# Editing a nanobody against an archaeal thioredoxin family protein

The target is a thioredoxin family protein from Candidatus Bathyarchaeota archaeon.

Target sequence: MGVNSEMNVKVEVIGVSPPCQRCKTTEENAKKAAEKLAPEGINVEITKLNVAAQETISKYGVLASPAIAINGVVKIMGKVPDASVIERLIRQSITS

Starting nanobody, numbered sequentially along the chain: QVQLQESGGGVVGPGGSLRLACAFSGRLDSNALVAWFRQTPGEERDFVAAILLSDGDTSYGDFVEGRFTITRDNAKNTVNLQMNFLKPEDTADYYCAAVNQGYDDDSGTYWGQGTQVTVSS

Folding the sequences together gives this model.
Amino acid sequence: MGVNSEMNVKVEVIGVSPPCQRCKTTEENAKKAAEKLAPEGINVEITKLNVAAQETISKYGVLASPAIAINGVVKIMGKVPDASVIERLIRQSITS
Amino acid sequence: QVQLQESGGGVVGPGGSLRLACAFSGRLDSNALVAWFRQTPGEERDFVAAILLSDGDTSYGDFVEGRFTITRDNAKNTVNLQMNFLKPEDTADYYCAAVNQGYDDDSGTYWGQGTQVTVSS
């Protein structure tokens, strides 16, 4: 049993407001990925951003929703990723 | 595919006004996000203003300070940027960009070629 540092990962789910069905499904899948990763010591903080908001566009530019950013880097846009895809992207963000 | 063309740039004195237009052709959905950005040489691109075509929701970069207004003109198929009280620091190339929302495909971001705004005394 080794001592693992907990890894904190910020996931931003970016979509229109009010959310469309694709945006809702993307958020649900991000939550499923977060739930699967928690027992492994990976703490995922999920926040939502409005694709049209000043802070979103200033940070990421004009994106196609739904989009996923992981630790400040856009990984997916214009697609609804499965939870397993989001899980894999989160793992990749902490092993590079 | 969607093509964007900016117009309306030019040279103006401090305190002056310009009206930029972003004309678009091709398929731009009623839910597209259209935005203006600006760039000066050697600097990163700055967000100026955006409009979500589905409901007319707008947002602006902090430096705008109420001086610019983004609107759409459905009759001319343009998104316009009214710029008032221009300052020398507003000198830049201004670009419009657009992205259709809600697609399950890889359409990407459409960019215009830019229009130069120069504010000089």
């Amino acid at each position: 049993m080794g001592v693992n540092s907990e890894m904190n990962v910020k996931v931003e789910v970016i979509g229109v407001s009010p959310p469309c069905q694709r945006c809702k499904t993307t958020e649900e899948n991000a939550k499923k990925a977060a739930e699967k990763l928690a027992p492994e010591g990976i703490n995922v903080e999920i926040t939502k951003l409005n694709v049209a908001a000043q802070e979103t566009i200033s940070k990421y530019g004009v994106l196609a929703s739904p989009a996923i950013a992981i630790n400040g880097v856009v990984k997916i846009m214009g697609k609804v990723p499965d939870a397993s895809v989001i899980e894999r992207l989160i793992r990749q963000s902490i092993t590079s | 595919q969607v093509q964007l063309q900016e117009s309306g740039g030019g040279v103006v004195g401090p305190g002056g006004s310009l009206r930029l237009a972003c004309a678009f052709s091709g398929r731009l959905d009623s839910n597209a996000l259209v935005a203006w950005f600006r760039q000066t040489p050697g600097e990163e691109r700055d967000f100026v203003a955006a409009i979500l075509l589905s409901d007319g929701d707008t947002s602006y970069g902090d430096f705008v300070e109420g001086r610019f207004t983004i609107t759409r003109d459905n009759a001319k198929n343009t998104v316009n940027l009214q710029m008032n009280f221009l300052k020398p620091e507003d000198t830049a190339d201004y670009y419009c960009a657009a992205v259709n929302q809600g697609y399950d495909d890889d359409s990407g971001t459409y960019w215009g070629q830019g229009t130069q705004v120069t504010v000089s005394s």

All structures and outcomes here come from a prediction model rather than measurement, and real binding may differ.

## CDR1, CDR2 and CDR3 around the target's Ala52 and Ser65

Problem: What happens in trial 1, which changes the binder's Leu33 to Ser in CDR1 and Ser59 to Gln in CDR2?

Solution: The pair is predicted to weaken binding greatly, so the starting design remains the current lead. Leu33 packs against target Val51, Ala52 and Val62, while Ser59 hydrogen-bonds to the backbone of target Ala52 and touches Ala53 and Gln54. The variant cannot be placed reliably. Lost hydrophobic surface at 33 or added length at 59 could be responsible.

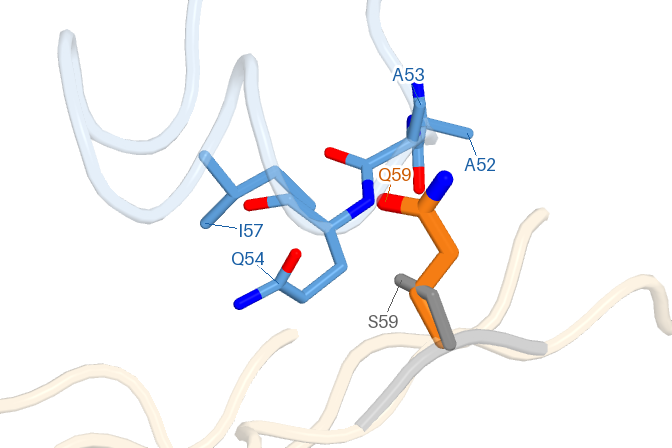
Ser59 to Gln overlaid on the earlier pose near target Ala52, Ala53 and Gln54, with the old side chain gray, the new one orange and target residues blue. Each close-up shows one of several predicted models, with close polar atoms joined by dashes; the text goes by what most predictions agree on, which may be fewer bonds.

Problem: Trial 2 changes Gln101 to His in CDR3. How does one polar side chain compare with another?

Solution: The predicted effect is strongly negative. Gln101 hydrogen-bonds to the backbone of target Leu63 and Ser65 and to the Ser65 side chain, and packs against Ala64. With histidine, no dependable complex emerges. A rigid ring probably cannot reproduce the reach and geometry of glutamine's amide.

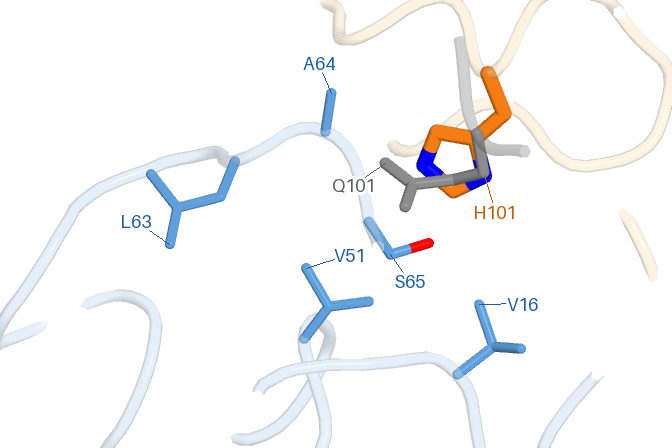
Gln101 to His overlaid on the earlier pose, beside target Leu63, Ala64 and Ser65.

Problem: What follows from the aromatic edits of trial 3, Leu33 to Tyr and Gln101 to Tyr?

Solution: This variant is predicted to bind much more weakly, and its position on the target is uncertain. Either ring might crowd its site, the hydrophobic patch under Leu33 or the backbone beside Gln101, but their effects cannot be separated.

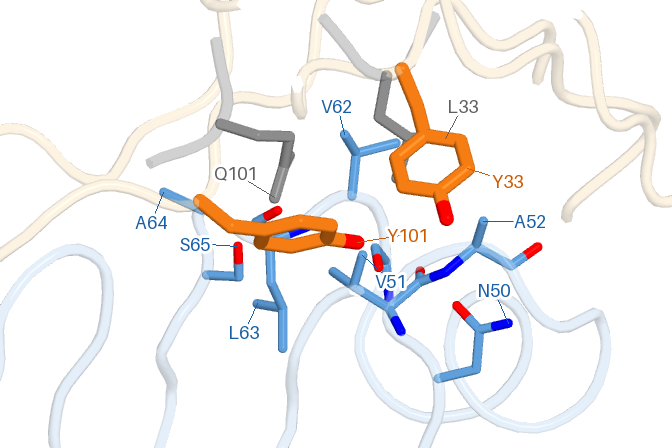
Leu33 to Tyr and Gln101 to Tyr overlaid on the earlier pose, near target Val51, Val62 and Ser65.

Problem: Trial 4 combines Ser59 to Val with Thr109 to Phe in CDR3. How do these nonpolar replacements fare?

Solution: They are computed to be highly unfavorable, leaving no trustworthy binding geometry. Valine lacks the hydroxyl that Ser59 offers the target's Ala52 backbone. Thr109 only grazes target Val62, and there may be no room for a phenyl ring.

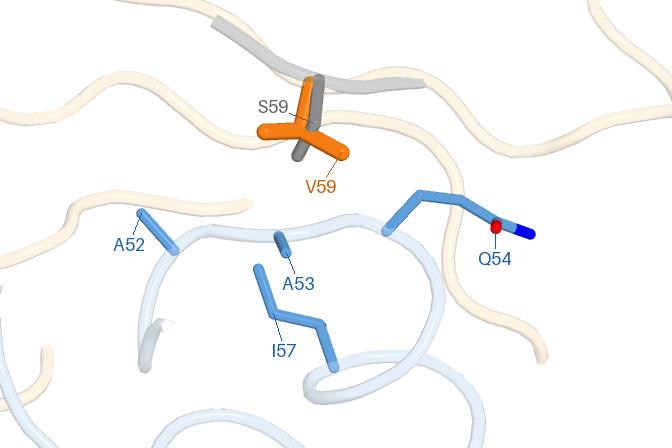
Ser59 to Val overlaid on the earlier pose, near target Ala52, Ala53 and Gln54.

Problem: What does Gly108 to Arg, in CDR3, do in trial 5?

Solution: It is predicted to boost binding, and the variant becomes the current lead. Neither residue makes a lasting contact with the target, so the contacts do not explain the gain. Replacing a flexible glycine may affect the loop's shape.

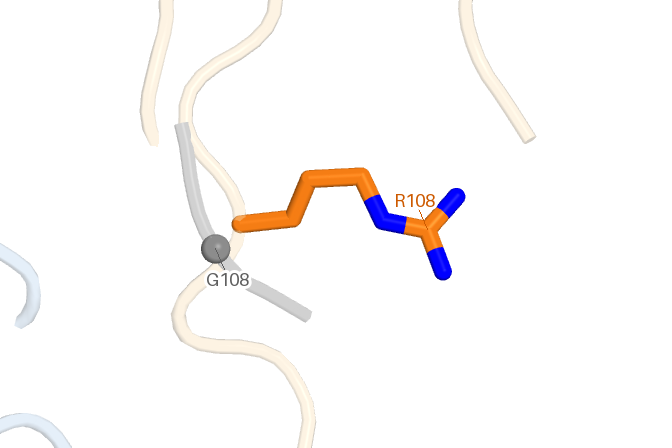
Gly108 to Arg, with no target residue close enough to be drawn.

Problem: Trial 6 exchanges isomers, Leu33 to Ile. Does the position of a branch matter?

Solution: The edit is predicted to diminish binding sharply. Leucine's fit against target Val51, Ala52 and Val62 gives way to a complex that cannot be modelled with confidence. Isoleucine is similarly hydrophobic but branches closer to the backbone, which suggests that this site selects for shape.

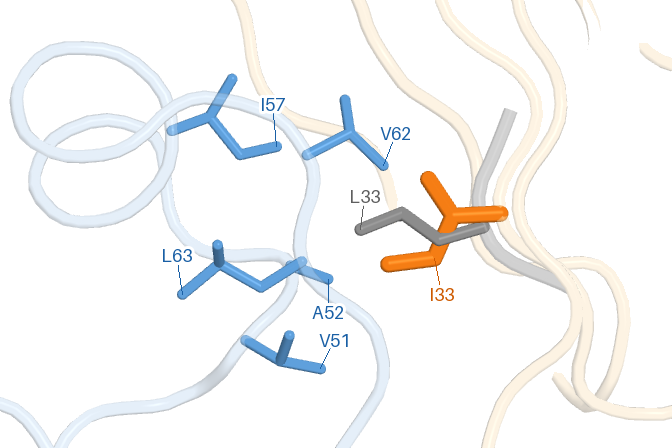
Leu33 to Ile among target Val51, Ala52, Ile57 and Val62.

## CDR3 and its neighbors, from the target's Arg22 to Met77

Problem: What comes of trial 7, with Ala50 to Phe in CDR2 and Asp104 to Trp in CDR3?

Solution: The predicted effect is heavily negative, with no reliable placement. The binder's Ala50 just brushes target Ile57, and Asp104 forms a salt bridge with target Arg22. Phenylalanine may overfill the first site, and tryptophan cannot supply the charge at the second.

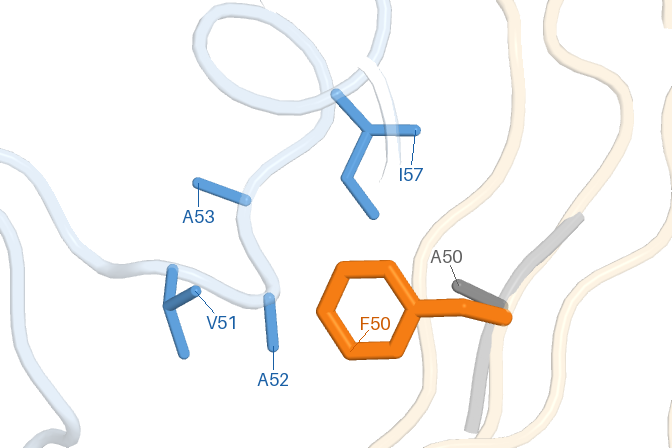
Ala50 to Phe overlaid on the earlier pose, near target Ala52 and Ile57.

Problem: Trial 8 makes the CDR3 edits Gly102 to Leu and Asp106 to Glu. What is the result?

Solution: Together they are predicted to weaken binding. In the current lead, the Gly102 backbone hydrogen-bonds to target Arg22, and Asp106 lightly touches target Ala64. Neither replacement keeps a stable contact. The loop may need glycine's backbone freedom, though that edit is not tested alone.

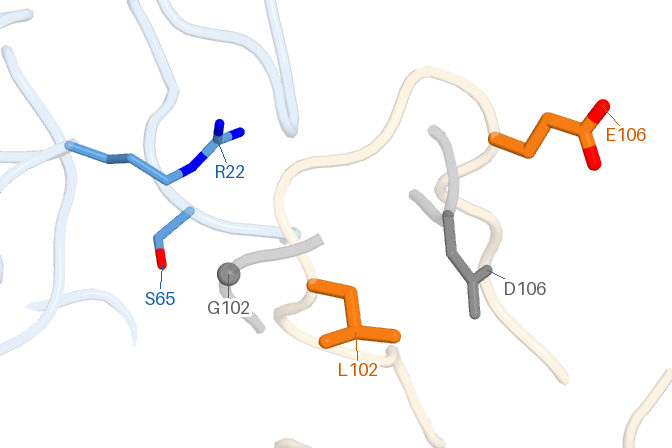
Gly102 to Leu and Asp106 to Glu, with target Arg22 and Ser65.

Problem: How does trial 9 fare, pairing Val99 to Pro in CDR3 with Asp106 to Glu?

Solution: The combination is computed to be unfavorable. Val99 packs against target Val62, Leu63 and Ala64; proline trades Ala64 for Met77, and Glu106 again finds no steady partner. The binder shifts, gaining hydrogen bonds from its Asn31 to target Ser65. However, its Leu33, Phe37 and Ser59 lose packing against target Val51, Val62 and Gln54, respectively, which plausibly outweighs the gain.

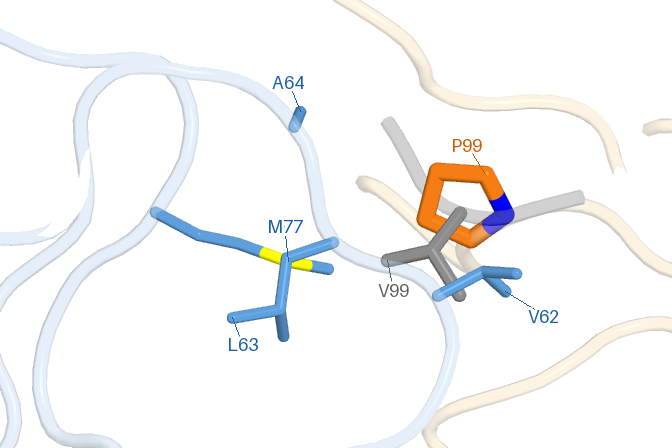
Val99 to Pro near target Val62, Leu63, Ala64 and Met77, with the old binder laid onto the new pose.

Problem: What does a larger side chain do in trial 10, Ser107 to Phe in CDR3?

Solution: This variant is predicted to bind more weakly. Both residues pack against target Met77, so the ring adds bulk without finding another partner. The contacts give no clear reason for the loss.

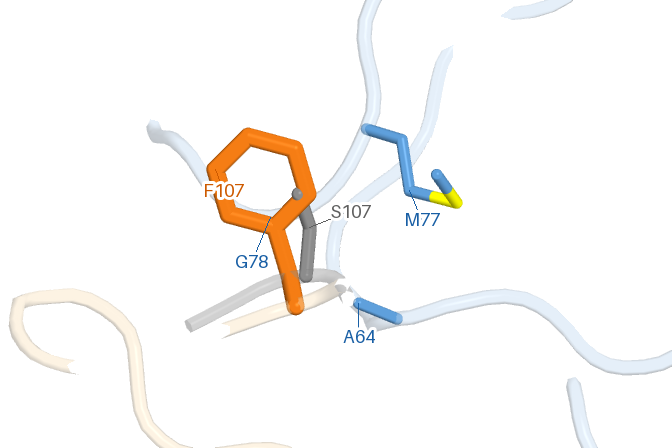
Ser107 to Phe beside target Ala64, Met77 and Gly78.

## The loops around the target's Val62 to Ser65

Problem: Trial 11 changes Leu33 to Lys and Gln101 to Ile. What happens with a charge at one site and a hydrocarbon at the other?

Solution: The pair is predicted to diminish binding severely, and the model finds no convincing arrangement. Lysine would bring charge to the target's nonpolar Val51, Ala52 and Val62. Isoleucine cannot make glutamine's hydrogen bonds to target Leu63 and Ser65.

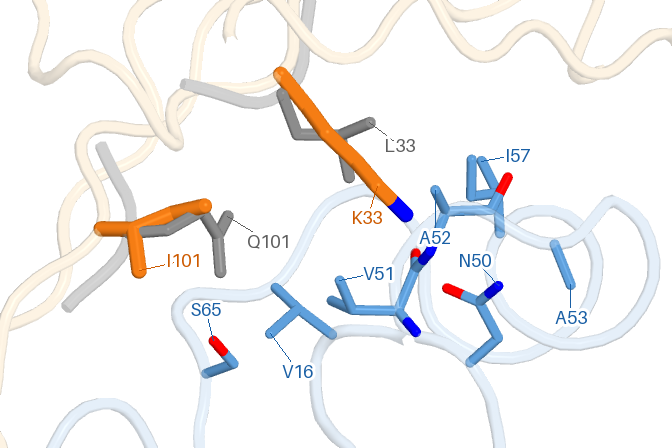
Leu33 to Lys and Gln101 to Ile overlaid on the earlier pose, near target Val16, Val51 and Ser65.

Problem: Trial 12 lengthens Asp57 to Glu in CDR2 and shortens Val99 to Ala. What is the net effect?

Solution: These edits are predicted to strengthen binding greatly, and both enter the current lead. Asp57 scarcely reaches target Asn50, whereas Glu57 hydrogen-bonds to it. Ala99 keeps only target Ala64 from valine's partners, but the binder's Thr109 now packs against target Val62 and hydrogen-bonds to its backbone. A smaller residue at 99 may let CDR3 settle closer, although neither edit can take sole credit.

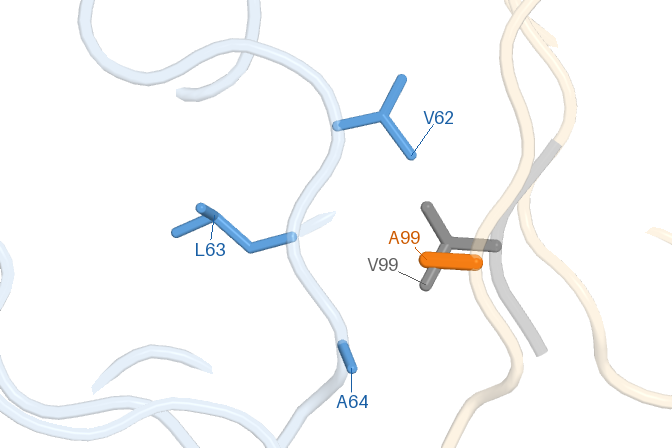
Val99 to Ala beside target Val62, Leu63 and Ala64.

Problem: What happens in trial 13, with Leu33 to Gly and, in CDR3, Ala98 to Phe?

Solution: The result is computed to be very unfavorable, with the binder's placement unresolved. Glycine removes the side chain that covers target Val51, Ala52, Ile57 and Val62. Ala98 only skims target Val62, and a ring there evidently does not compensate.

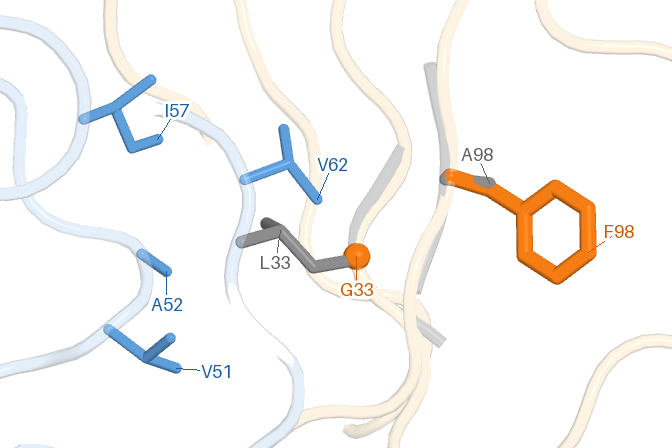
Leu33 to Gly and Ala98 to Phe overlaid on the earlier pose, near target Val51, Ile57 and Val62.

Problem: Trial 14 moves a charge within CDR3 through Asn100 to Asp and Asp104 to Tyr. How does that fare?

Solution: The predicted effect is negative. Position 100 keeps its marginal contact with target Ala64 and Ser65. Tyr104 merely brushes target Arg22 and Gly78, so losing the aspartate's salt bridge to Arg22 is a likely contributor.

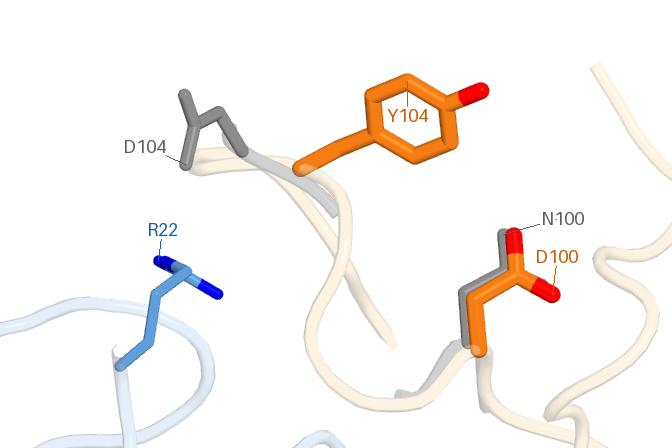
Asn100 to Asp and Asp104 to Tyr, with target Arg22.

Problem: What does Gln101 to Ile do by itself in trial 15?

Solution: It is predicted to weaken binding. In the current lead, glutamine packs against target Val16 and Val51 and hydrogen-bonds to Leu63 and Ser65. Isoleucine packs against Val16 and Ser65 but makes none of those bonds. The binder's Ser107 gains a hydrogen bond to the target's Met77 backbone, apparently too little to replace them.

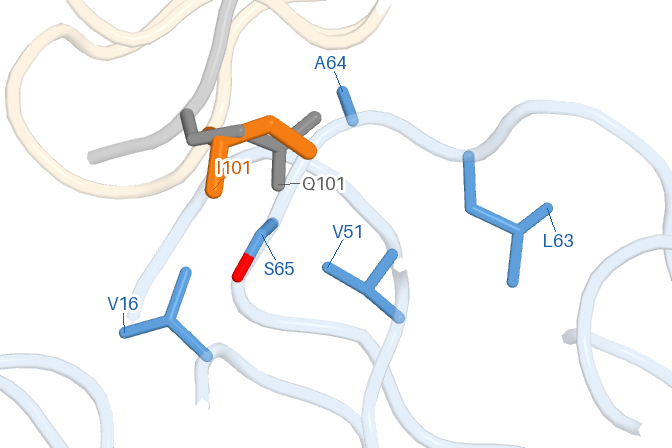
Gln101 to Ile among target Val16, Val51, Leu63 and Ser65.

Problem: Trial 16 edits both neighbors of Gln101, with Asn100 to Ala and Gly102 to Glu. What follows?

Solution: The variant is predicted to bind far more weakly. The Gly102 backbone hydrogen-bonds to target Arg22 and Ser65, and Asn100 grazes target Ala64 and Ser65; neither replacement holds a contact. Gln101 also loses target Val16 and its bond to Leu63, and the binder's Phe37 leaves target Gly61. New packing by binder Leu52, Glu57 and Ala99 does not make up for this. As in trial 8, a side chain at 102 may distort the loop.

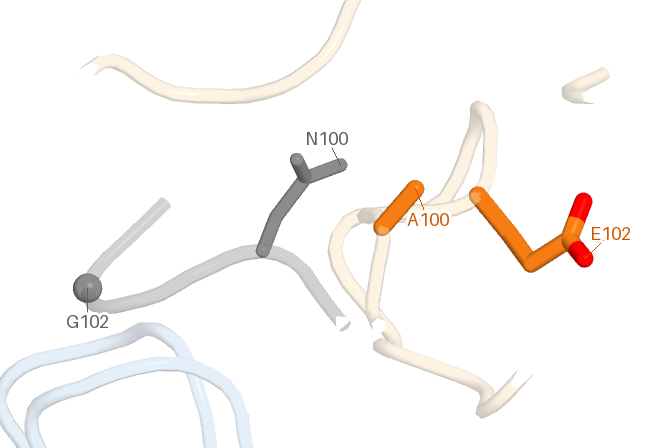
Asn100 to Ala and Gly102 to Glu, with the old binder laid onto the new pose and no target residue close enough to be drawn.

## The rim at the target's Lys79 and Asn50

Problem: How does trial 17 turn out, with Asp29 to Asn in CDR1 and Ser107 to Pro?

Solution: The pair is predicted to boost binding and is carried into the current lead. Position 29 has no persistent target contact either way. Ser107 lightly touches target Ala64, Met77, Gly78 and Lys79, whereas proline packs against Gly78 and Lys79, though the binder's Gly102 loses its bond to target Arg22. The compact ring may fit better and stiffen the loop, but Asn29 could also contribute.

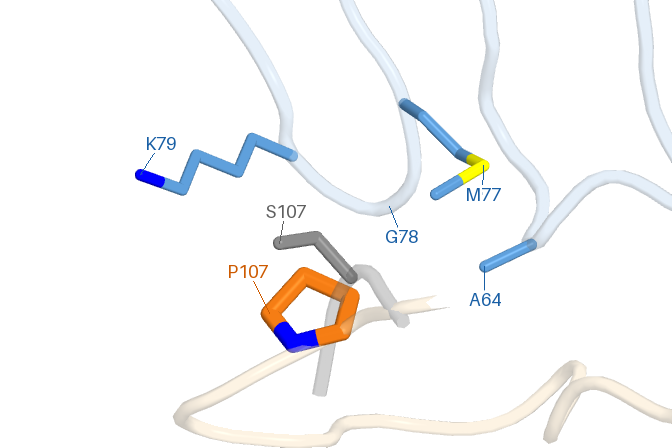
Ser107 to Pro near target Met77, Gly78 and Lys79.

Problem: What does Glu57 to Tyr change in trial 18?

Solution: Predicted binding is essentially unchanged, and the current lead keeps glutamate. Tyrosine gives up the hydrogen bond to target Asn50 and packs against target Ala52, while the binder's Ser59 gains contact with target Ala53. The packing appears to offset the lost bond.

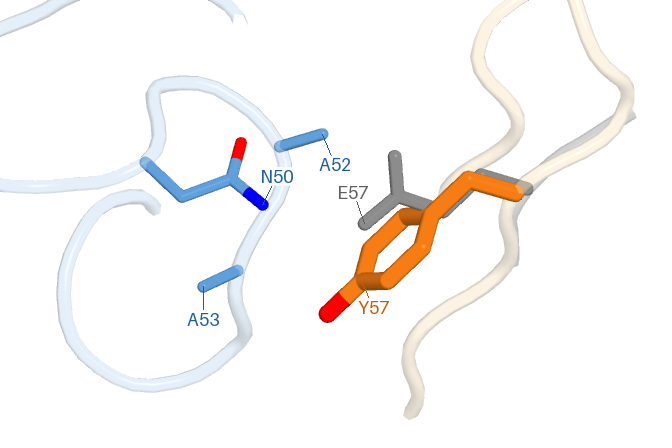
Glu57 to Tyr near target Asn50, Ala52 and Ala53.

## The whole interface

The best design comes from trial 17 and is predicted to bind much more tightly than the start, with a confidently modelled interface. It carries Asp29 to Asn, Asp57 to Glu, Val99 to Ala, Ser107 to Pro and Gly108 to Arg.

Final sequence: QVQLQESGGGVVGPGGSLRLACAFSGRLNSNALVAWFRQTPGEERDFVAAILLSDGETSYGDFVEGRFTITRDNAKNTVNLQMNFLKPEDTADYYCAAANQGYDDDPRTYWGQGTQVTVSS

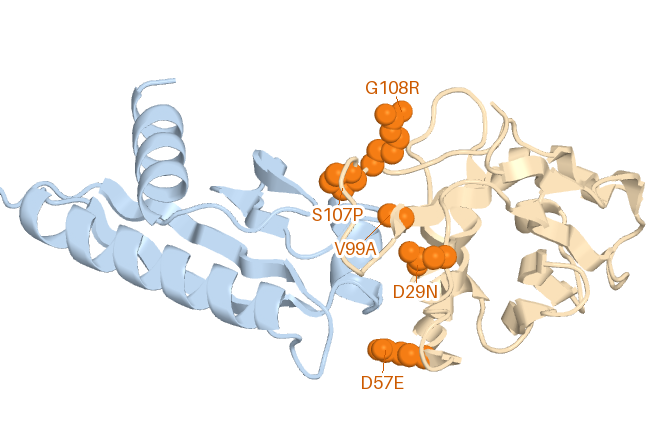
The final complex, with the target pale blue, the binder pale orange and side chains that differ from the start as orange spheres.

The predictions favor hydrophobic cover over the target's Val51, Ala52, Ile57 and Val62, supplied by binder Leu33 and the framework's Phe37 and Phe47, which are never edited. They also favor polar side chains that reach the target's backbone: Gln101 at Leu63 and Ser65, Ser59 at Ala52, and Thr109 at Val62.

Around these, the preferred binder has a small Ala99 against target Ala64, a compact Pro107 against target Gly78 and Lys79, and either glutamate or tyrosine at 57. Binder Arg108 is favored without an evident contact.

The predictions argue against replacing the binder's Leu33, even with isoleucine, or its Gln101, and against phenylalanine at 107. On the weaker evidence of paired edits, they also discourage losing Ser59, Gly102 or Asp104, and putting bulky rings at 50, 98 or 109.